# A nanobody on the helical face of an antibiotic biosynthesis monooxygenase

The surface covered by this nanobody was largely helical, with exposed leucine, methionine and phenylalanine side chains among polar and charged ones. It belonged to an antibiotic biosynthesis monooxygenase from Ktedonobacterales. All structures and changes in binding were computed, and none was confirmed by measurement.

Target sequence: MIIVVFKHRPRAGVNLQEYDQFIKDLYLLGKQIPGFLSVSEYSAENGDRVAIEHFATMQALEQWRAFPEHIRMIQLGWERFYGSYTAQVCTTVSSVSWSVDSPVVKEEKG

Starting nanobody: DVQLQASGGGSVQAGGSLRLSCVASQNIEGMILVGWYRQVPGSQRERVALILSLGTFYAGSVEGRFTISRDNAKNSIYLQMNNLKPEDSAVYYCRALLDGSYWGQGTQVTVSS

Here is the predicted structure of the unmutated complex.
């Protein structure tokens, strides 16, 4: 399991509806990649955004990075949309989950 | 600068069919995505069907009933809408993404019960 923590902030003055569409398009393209498992998007009150991307393997992440349309979207982000970003590539050491709808703690390694 | 011209909207009874067309002012093969969105008054535009480099996307509510296609020689994108339902009533917009987002004018689809 490969996790990418993509923290990003819109460029000052950008139209936020256009920014949101840009991010939706980015991940619609990403979902075409075999092994792109999921993405969760979060917004902070200060305007920071975080996407948590899950890939089955490092190879899947490399396919996404090399995908021509992804590269074109990165360039569009540099030209029009991003104010700043960081991307951290991580592996899962362990996980714990719980839900009120199924109140059993689940633990998984790796 | 891409111009898009949509046509083919109209009124039909539930269960009927319509075919939407969108003509682009330039070659559509090089675009990141092309396709159709729709909007009901008071709501945001939603994706209906898109052509992407590795496949197609359909909204769950239209899958199996709508078919997107393109004719690169005519720079055209089509949406065949079968088994139409009243909830399909909306203004339909074609879109192309290249070096920015380009939208056609809307075409109204109205489905009566």
């Amino acid at each position: 399991m490969i996790i990418v923590v993509f923290k990003h902030r819109p460029r000052a003055g950008v139209n936020l509806q256009e920014y949101d569409q840009f991010i939706k398009d980015l991940y619609l393209l990403g979902k075409q990649i075999p092994g792109f498992l999921s993405v969760s998007e979060y917004s902070a009150e200060n305007g920071d955004r975080v996407a948590i991307e899950h890939f089955a393997t490092m190879q899947a992440l490399e396919q996404w990075r090399a995908f021509p349309e992804h590269i074109r979207m990165i360039q569009l982000g540099w030209e029009r949309f991003y104010g700043s970003y960081t991307a951290q590539v991580c592996t899962t050491v362990s996980s714990v989950s719980w839900s009120v709808d199924s109140p059993v703690v689940k633990e998984e390694k790796g | 600068d891409v111009q898009l011209q949509a046509s083919g909207g109209g009124s039909v009874q539930a269960g009927g069919s319509l075919r939407l067309s969108c003509v682009a002012s330039q070659n559509i093969e090089g675009m990141i995505l092309v396709g159709w969105y729709r909007q009901v008054p008071g709501s945001q535009r939603e994706r209906v069907a898109l052509i992407l480099s590795l496949g197609t996307f359909y909204a769950g509510s239209v899958e199996g009933r709508f078919t997107i296609s393109r004719d690169n020689a005519k720079n055209s994108i089509y949406l065949q809408m079968n088994n139409l339902k009243p909830e399909d009533s909306a203004v339909y917009y074609c879109r192309a993404l290249l070096d920015g987002s380009y939208w056609g004018q809307g075409t109204q689809v109205t489905v009566s019960s």

Numbering runs sequentially along each chain, without an antibody scheme. Every replacement was made in the binder, and each variant was built on and compared with the running best.

## The flanks of CDR3 and CDR2

It seemed from the prediction that Ser101Gln left affinity for the target lower. In CDR3, serine had made no steady contact, whereas the longer glutamine hydrogen-bonded to the backbone of target Glu18. Binder Ser53 also gained a hydrogen bond to target Glu69. These gains did not explain the decline, and the starting design was retained.

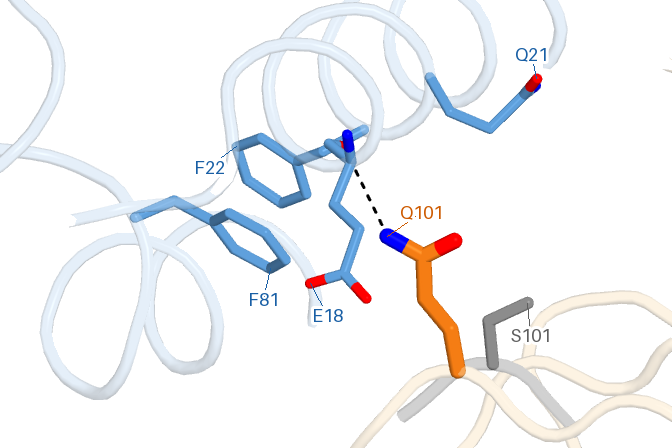
Ser101Gln near target Glu18, Gln21, Phe22 and Phe81, with the old side chain gray, the new one orange and target residues blue, as in all close-ups. Only one of the repeated predictions is pictured each time, with dashes for its possible hydrogen bonds; the text counts only contacts that most of the models share.

Phe57Val, in CDR2, was computed to be favorable. The phenylalanine had rested against target Leu28, while valine only grazed target Gln32, and framework Tyr37 gained a hydrogen bond to target Gln21. Removing the ring may have let the binder settle differently against the helix. This variant became the running best.

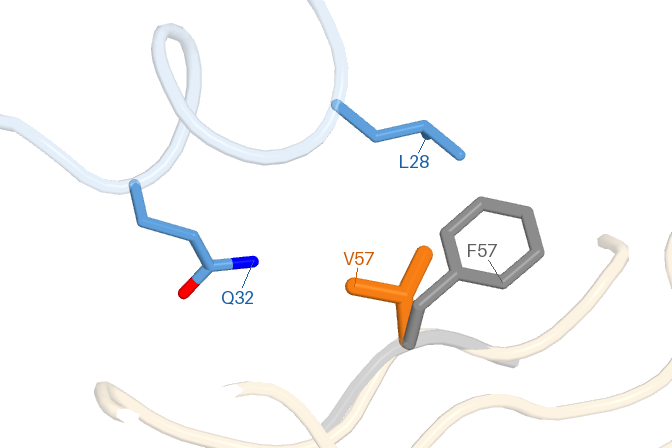
Phe57Val beside target Leu28 and Gln32.

## CDR2 at target Gln32 and Phe67

The predicted verdict on Leu54Asp with Val57Asn was reduced binding. Leucine had lain against target Gln32 and Phe67. Aspartate made a backbone hydrogen bond to Gln32 but lost the aromatic ring, a poor partner for a carboxylate, and Asn57 merely brushed target Leu28. The pair was dropped.

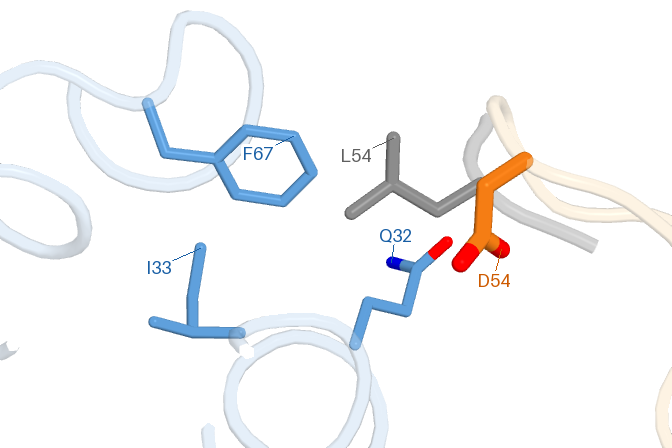
Leu54Asp near target Gln32, Ile33 and Phe67.

Modelled binding with Leu54Asp and Ser101Thr worsened greatly. Aspartate again gave up target Phe67, and threonine, like serine, found no steady partner. The shared loss suggested that position 54 needed a nonpolar side chain, though it did not explain the steeper fall here. Neither replacement was kept.

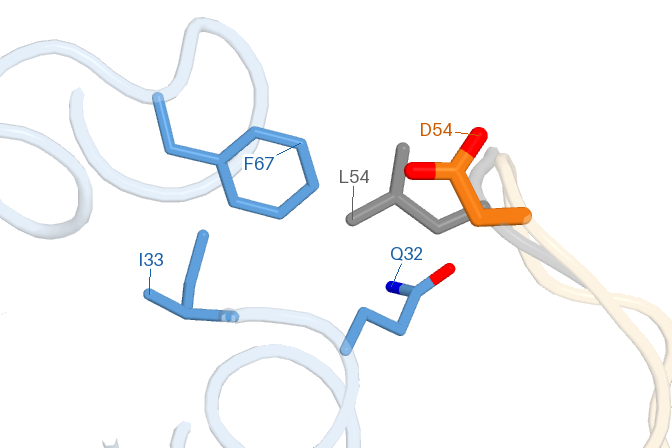
Leu54Asp with target Gln32, Ile33 and Phe67 drawn around it.

## CDR1 and the middle of the site

Ile32Lys with Leu50Val appeared to leave predicted affinity far lower, and no reliable bound arrangement emerged. In CDR1, binder Ile32 had nestled among target Leu29, Glu69, Arg72 and Met73, whereas CDR2 Leu50 had only skimmed target Leu28. A charge in that partly hydrophobic niche was the likelier cause, but it was not tested alone. Both original residues stayed.

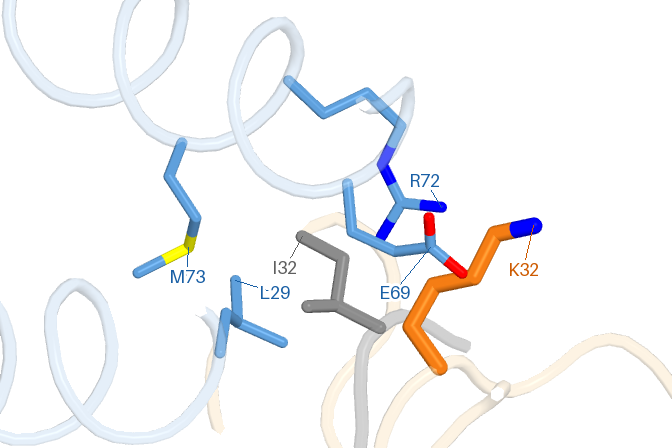
Ile32Lys among target Leu29, Glu69, Arg72 and Met73.

Leu33Tyr, also in CDR1, was strongly unfavorable in the calculation. Tyrosine preserved leucine's contact with target Asp25 and added a hydrogen bond to it. Binder Leu50 also settled against target Leu28, and Ser53 bonded to target Glu69. The contacts offered no explanation, although the larger ring may have been hard to accommodate. Leucine was retained.

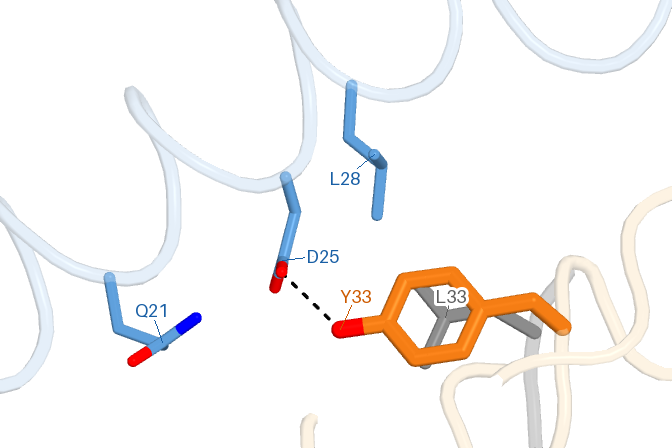
Leu33Tyr near target Gln21, Asp25 and Leu28.

## CDR2 between target Glu69 and Lys31

For Ser53Gln with Leu54Glu, the computed verdict was reduced binding. Glutamine pressed against target Phe67 and Glu69, which serine had scarcely reached. Glutamate, like aspartate before it, bonded through its backbone to target Gln32 but lost Phe67, again pointing to the value of Leu54. The pair was discarded.

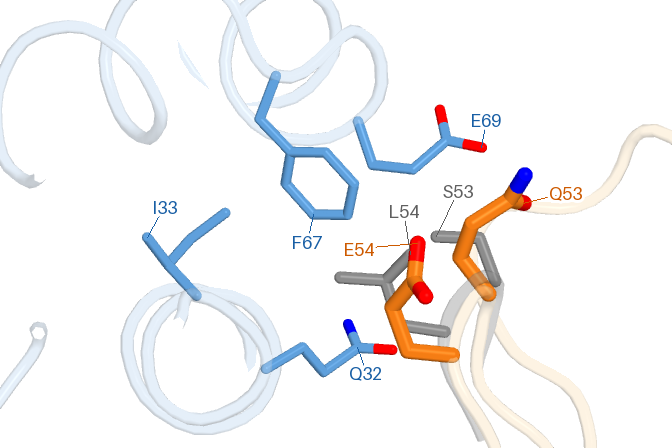
Ser53Gln and Leu54Glu beside target Gln32, Ile33, Phe67 and Glu69.

Predicted binding with Ser53Asp worsened sharply. Aspartate made fuller contact with target Phe67 and Glu69 than serine had, but placed its negative charge close to that of Glu69. Repulsion was the natural inference, and serine stayed.

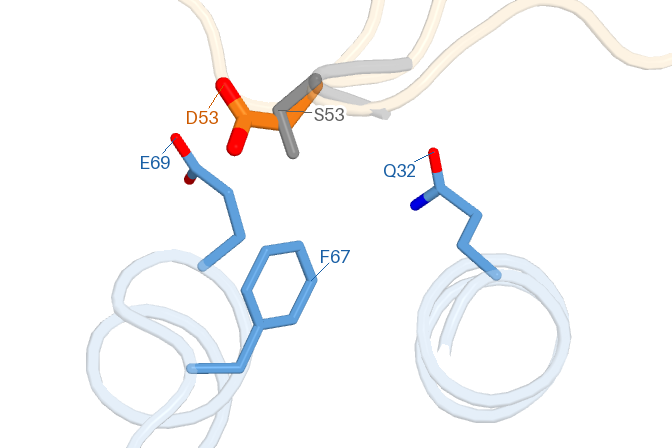
Ser53Asp near target Gln32, Phe67 and Glu69.

Ser53Tyr with Thr56Ala seemed to leave modelled affinity lower. Tyrosine lay against target Phe67 and Glu69, while position 56 had no steady contact before or after. Filling the space at 53 was evidently not sufficient, although an indirect effect of alanine on the loop could not be excluded. Neither was carried forward.

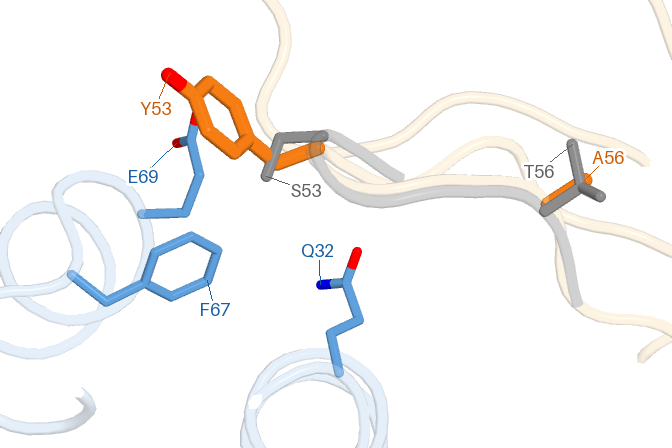
Ser53Tyr and Thr56Ala with target Gln32, Phe67 and Glu69.

Gly55Lys with Ser101Thr had essentially no predicted effect. Where glycine had just grazed target Gln32, lysine lay along it, bonded to it through the backbone and also hydrogen-bonded to the backbone of target Lys31. Binder Ser53 gained a backbone bond to Gln32, and Thr101 brushed target Arg80. The added contacts brought no net advantage, so the running best stood.

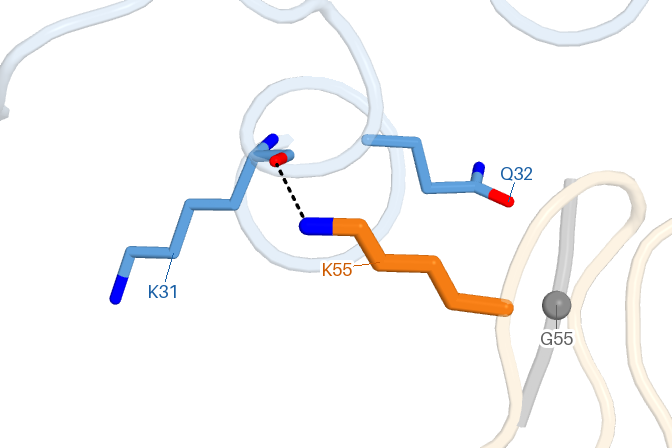
Gly55Lys beside target Lys31 and Gln32.

## Around target Asp25 and Met73

The modelled verdict on Leu33Ile with Leu97Gln was greatly reduced binding. Isoleucine kept target Asp25 and added target Leu29. In CDR3, Leu97 had spanned target Asp25 and Met73, but glutamine hydrogen-bonded to the first and lost the second. A polar bond was probably poor compensation for hydrophobic contact with methionine. The pair was rejected.

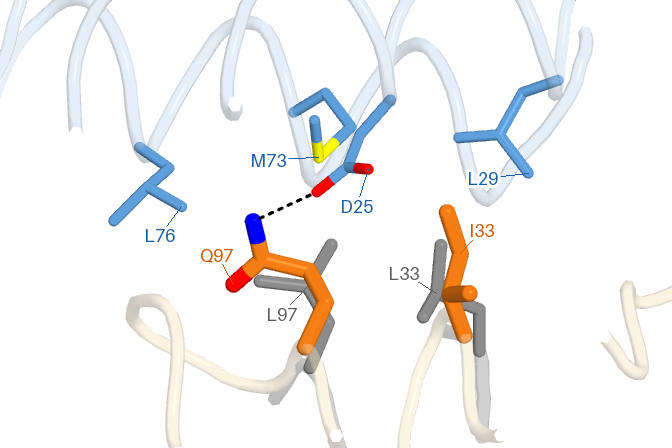
Leu97Gln and Leu33Ile near target Asp25, Leu29, Met73 and Leu76.

With Leu97Gly alone, computed binding worsened severely, and the complex could not be modelled with confidence. Glycine removed the side chain that had met target Asp25 and Met73, and may also have loosened the loop. This isolated the importance of Leu97, which was retained.

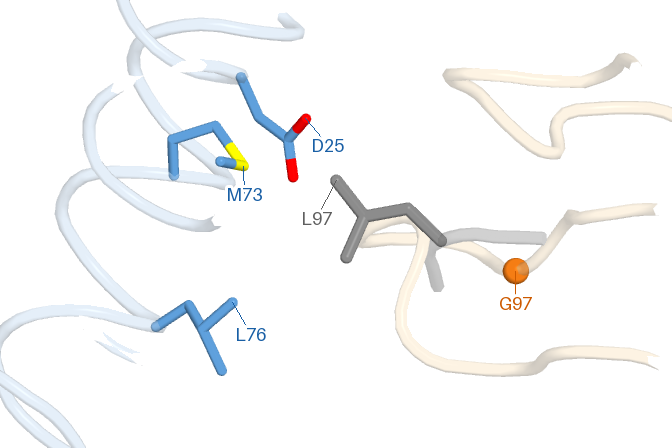
Leu97Gly beside target Asp25, Met73 and Leu76.

It seemed that Arg95Tyr with Ser101Gln left predicted affinity higher. In CDR3, arginine had touched target Gln21 and formed a salt bridge with target Asp25. Tyrosine lay against both and hydrogen-bonded to Asp25. Gln101 bonded to the backbone of target Glu18 and leaned on Glu18 and Gln21, while framework Trp103 also reached Gln21.

Since Ser101Gln alone had been unfavorable in the starting design, the gain plausibly depended on its new surroundings or on tyrosine itself, which was never tested separately. Both replacements entered the running best.

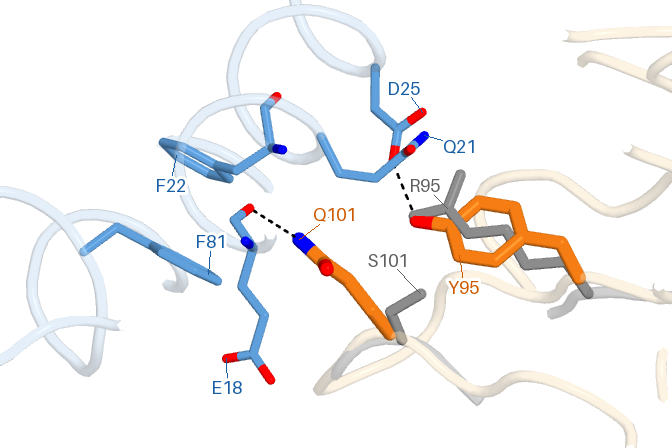
Arg95Tyr and Ser101Gln with target Glu18, Gln21, Phe22, Asp25 and Phe81.

Leu52Glu with Leu97Ser was predicted to be highly unfavorable and gave no dependable binding geometry. CDR2 Leu52 had rested on target Gln32, and Leu97 on target Asp25 and Met73. Shortening 97 might have sufficed, given the glycine result, so the cost of glutamate remained unknown. Both leucines stayed.

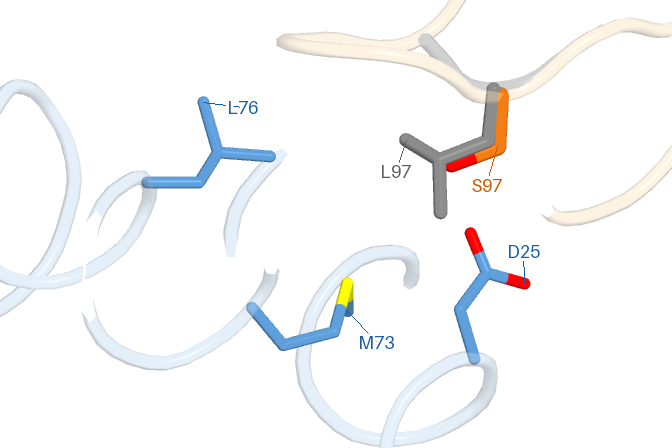
Leu97Ser, overlaid on the earlier design's pose, near target Asp25, Met73 and Leu76.

## From target Glu69 to the Glu18 and Arg80 edge

The computed verdict on Leu33Ile with Ser53Arg was roughly unchanged binding. Isoleucine again added target Leu29 to its contact with Asp25. Arginine extended across target Phe67 and Glu69, previously only grazed, and formed a salt bridge with Glu69. Opposite charge apparently suited this spot better than like charge, but the pair offered no net gain and was not adopted.

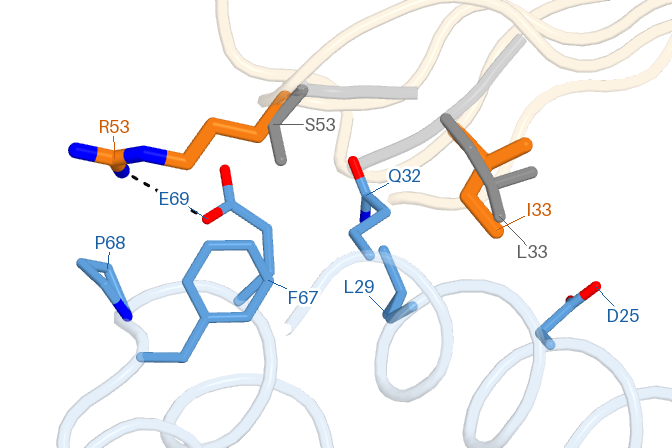
Ser53Arg and Leu33Ile with target Asp25, Leu29, Gln32, Phe67, Pro68 and Glu69.

Predicted binding with Ser53Ile and Gln101Asn worsened greatly, leaving the binder's placement uncertain. Isoleucine put a branched, nonpolar group where serine had approached target Glu69. Asparagine may have been too short to keep glutamine's hold on target Glu18 and Gln21. Either could have been responsible, and both were dropped.

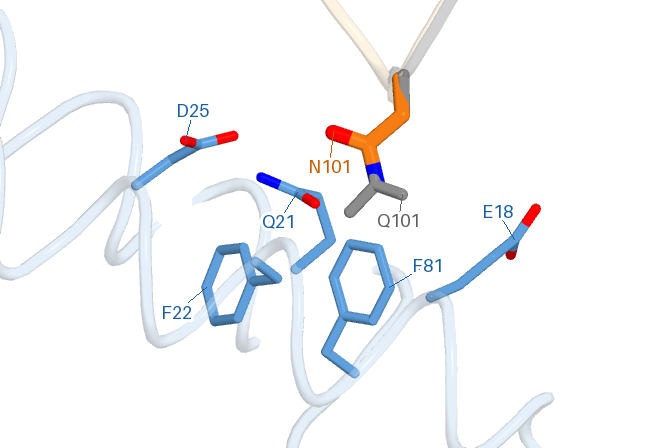
Gln101Asn near target Glu18, Gln21, Phe22, Asp25 and Phe81.

Leu97His with Gly100Leu appeared to leave computed affinity much lower. Histidine kept target Asp25 and Met73, added target Phe22 and hydrogen-bonded to Asp25, while binder Leu52 gained target Leu28 and Leu29. Leu100 pressed against target Arg80, which glycine had only skimmed, but binder Asp99 lost its backbone bond to that arginine. A more polar residue at 97 or a reshaped CDR3 may have outweighed the gains. The running best stood.

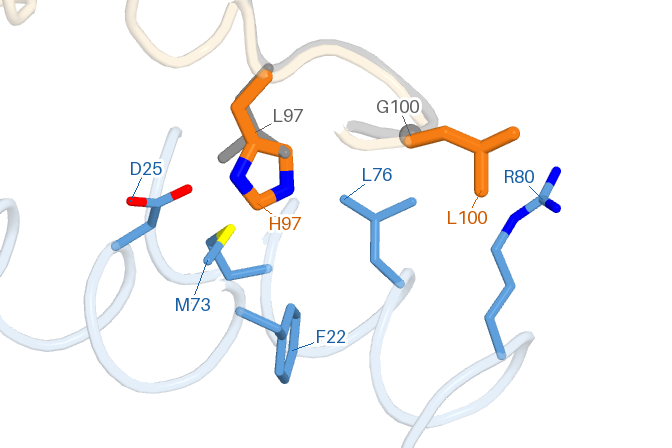
Leu97His and Gly100Leu among target Phe22, Asp25, Met73, Leu76 and Arg80.

## The loop backbones at target Arg72, Gln32 and Arg80

Gly30Asp with Gly55Lys was favorable in the model. In CDR1, aspartate preserved glycine's backbone hydrogen bond to target Arg72, with no salt bridge evident. Lysine turned a glancing contact with target Gln32 into close contact and a backbone bond, and binder Leu33 gained target Leu29. Replacing glycines may have steadied the loops, but Lys55 had earlier been part of a neutral pair, and neither replacement could be credited alone. Both joined the running best.

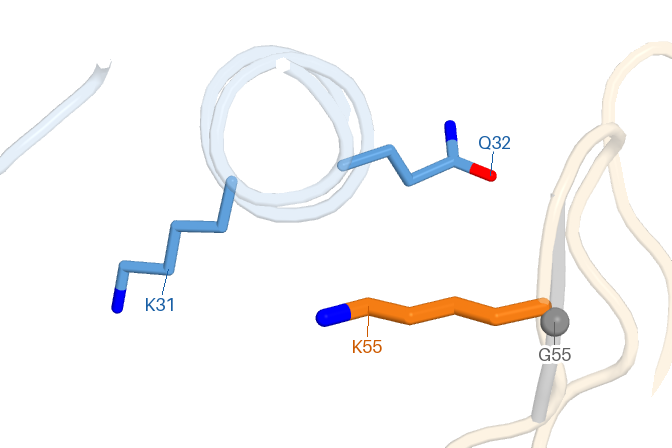
Gly55Lys with target Lys31 and Gln32 alongside.

The predicted verdict on Asp99Met with Gln101His was greatly reduced binding. Methionine kept the backbone bond to target Arg80. Histidine retained glutamine's contacts with target Glu18 and Gln21 and added target Phe22 and Phe81. The contacts did not account for the result, though removing a negative charge near Arg80 may have contributed. The pair was not kept.

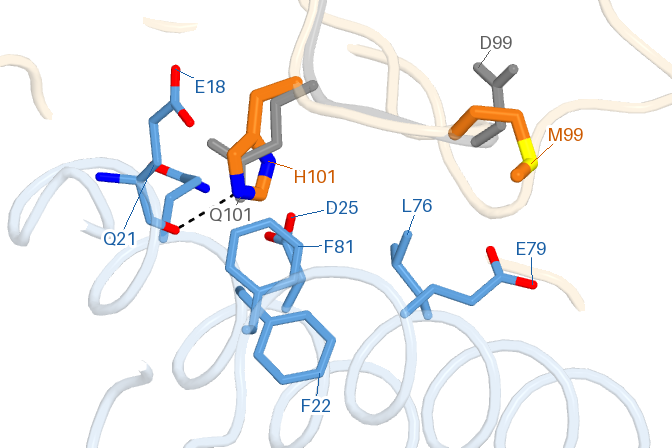
Gln101His and Asp99Met near target Glu18, Gln21, Phe22, Asp25, Leu76, Glu79 and Phe81.

## The whole interface

The best design overall carried Gly30Asp, Gly55Lys, Phe57Val, Arg95Tyr and Ser101Gln. Its predicted binding was far better than that of the start, and its interface was modelled with confidence.

Final nanobody: DVQLQASGGGSVQAGGSLRLSCVASQNIEDMILVGWYRQVPGSQRERVALILSLKTVYAGSVEGRFTISRDNAKNSIYLQMNNLKPEDSAVYYCYALLDGQYWGQGTQVTVSS

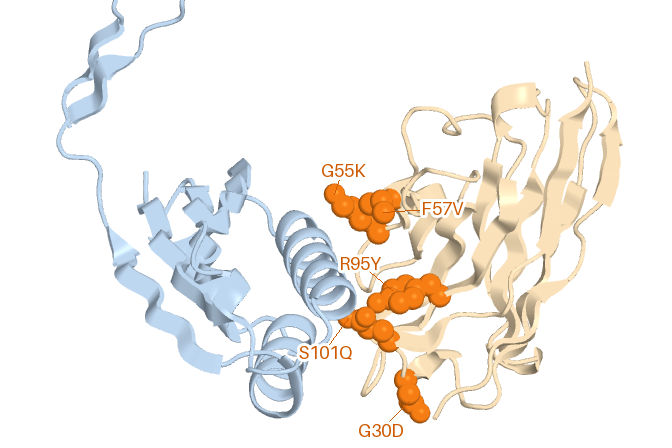
The final complex, with the target pale blue, the binder pale orange and side chains that differ from the start as orange spheres.

The predictions favored aliphatic side chains on the target's hydrophobic patches: binder Leu97 against Met73, Ile32 between Leu29 and Met73, and Leu54 against Phe67. Along target Glu18, Gln21 and Asp25, they favored Tyr95 together with Gln101, supported by framework Tyr37 and Trp103. Backbone hydrogen bonds secured the edges, from binder residue 30 to target Arg72, from 53–55 to Gln32 and from 99 to Arg80. Valine was preferred to phenylalanine at 57, and a small serine sufficed at 53.

The predictions disfavored an acid at 53 beside target Glu69, tyrosine at 33 and removal of the side chain at 97. On the evidence of paired replacements, they also argued against charge at 32, acids at 54 and polar residues at 97. Extra contacts were no guarantee of stronger predicted binding, particularly when a hydrophobic contact was given up for them.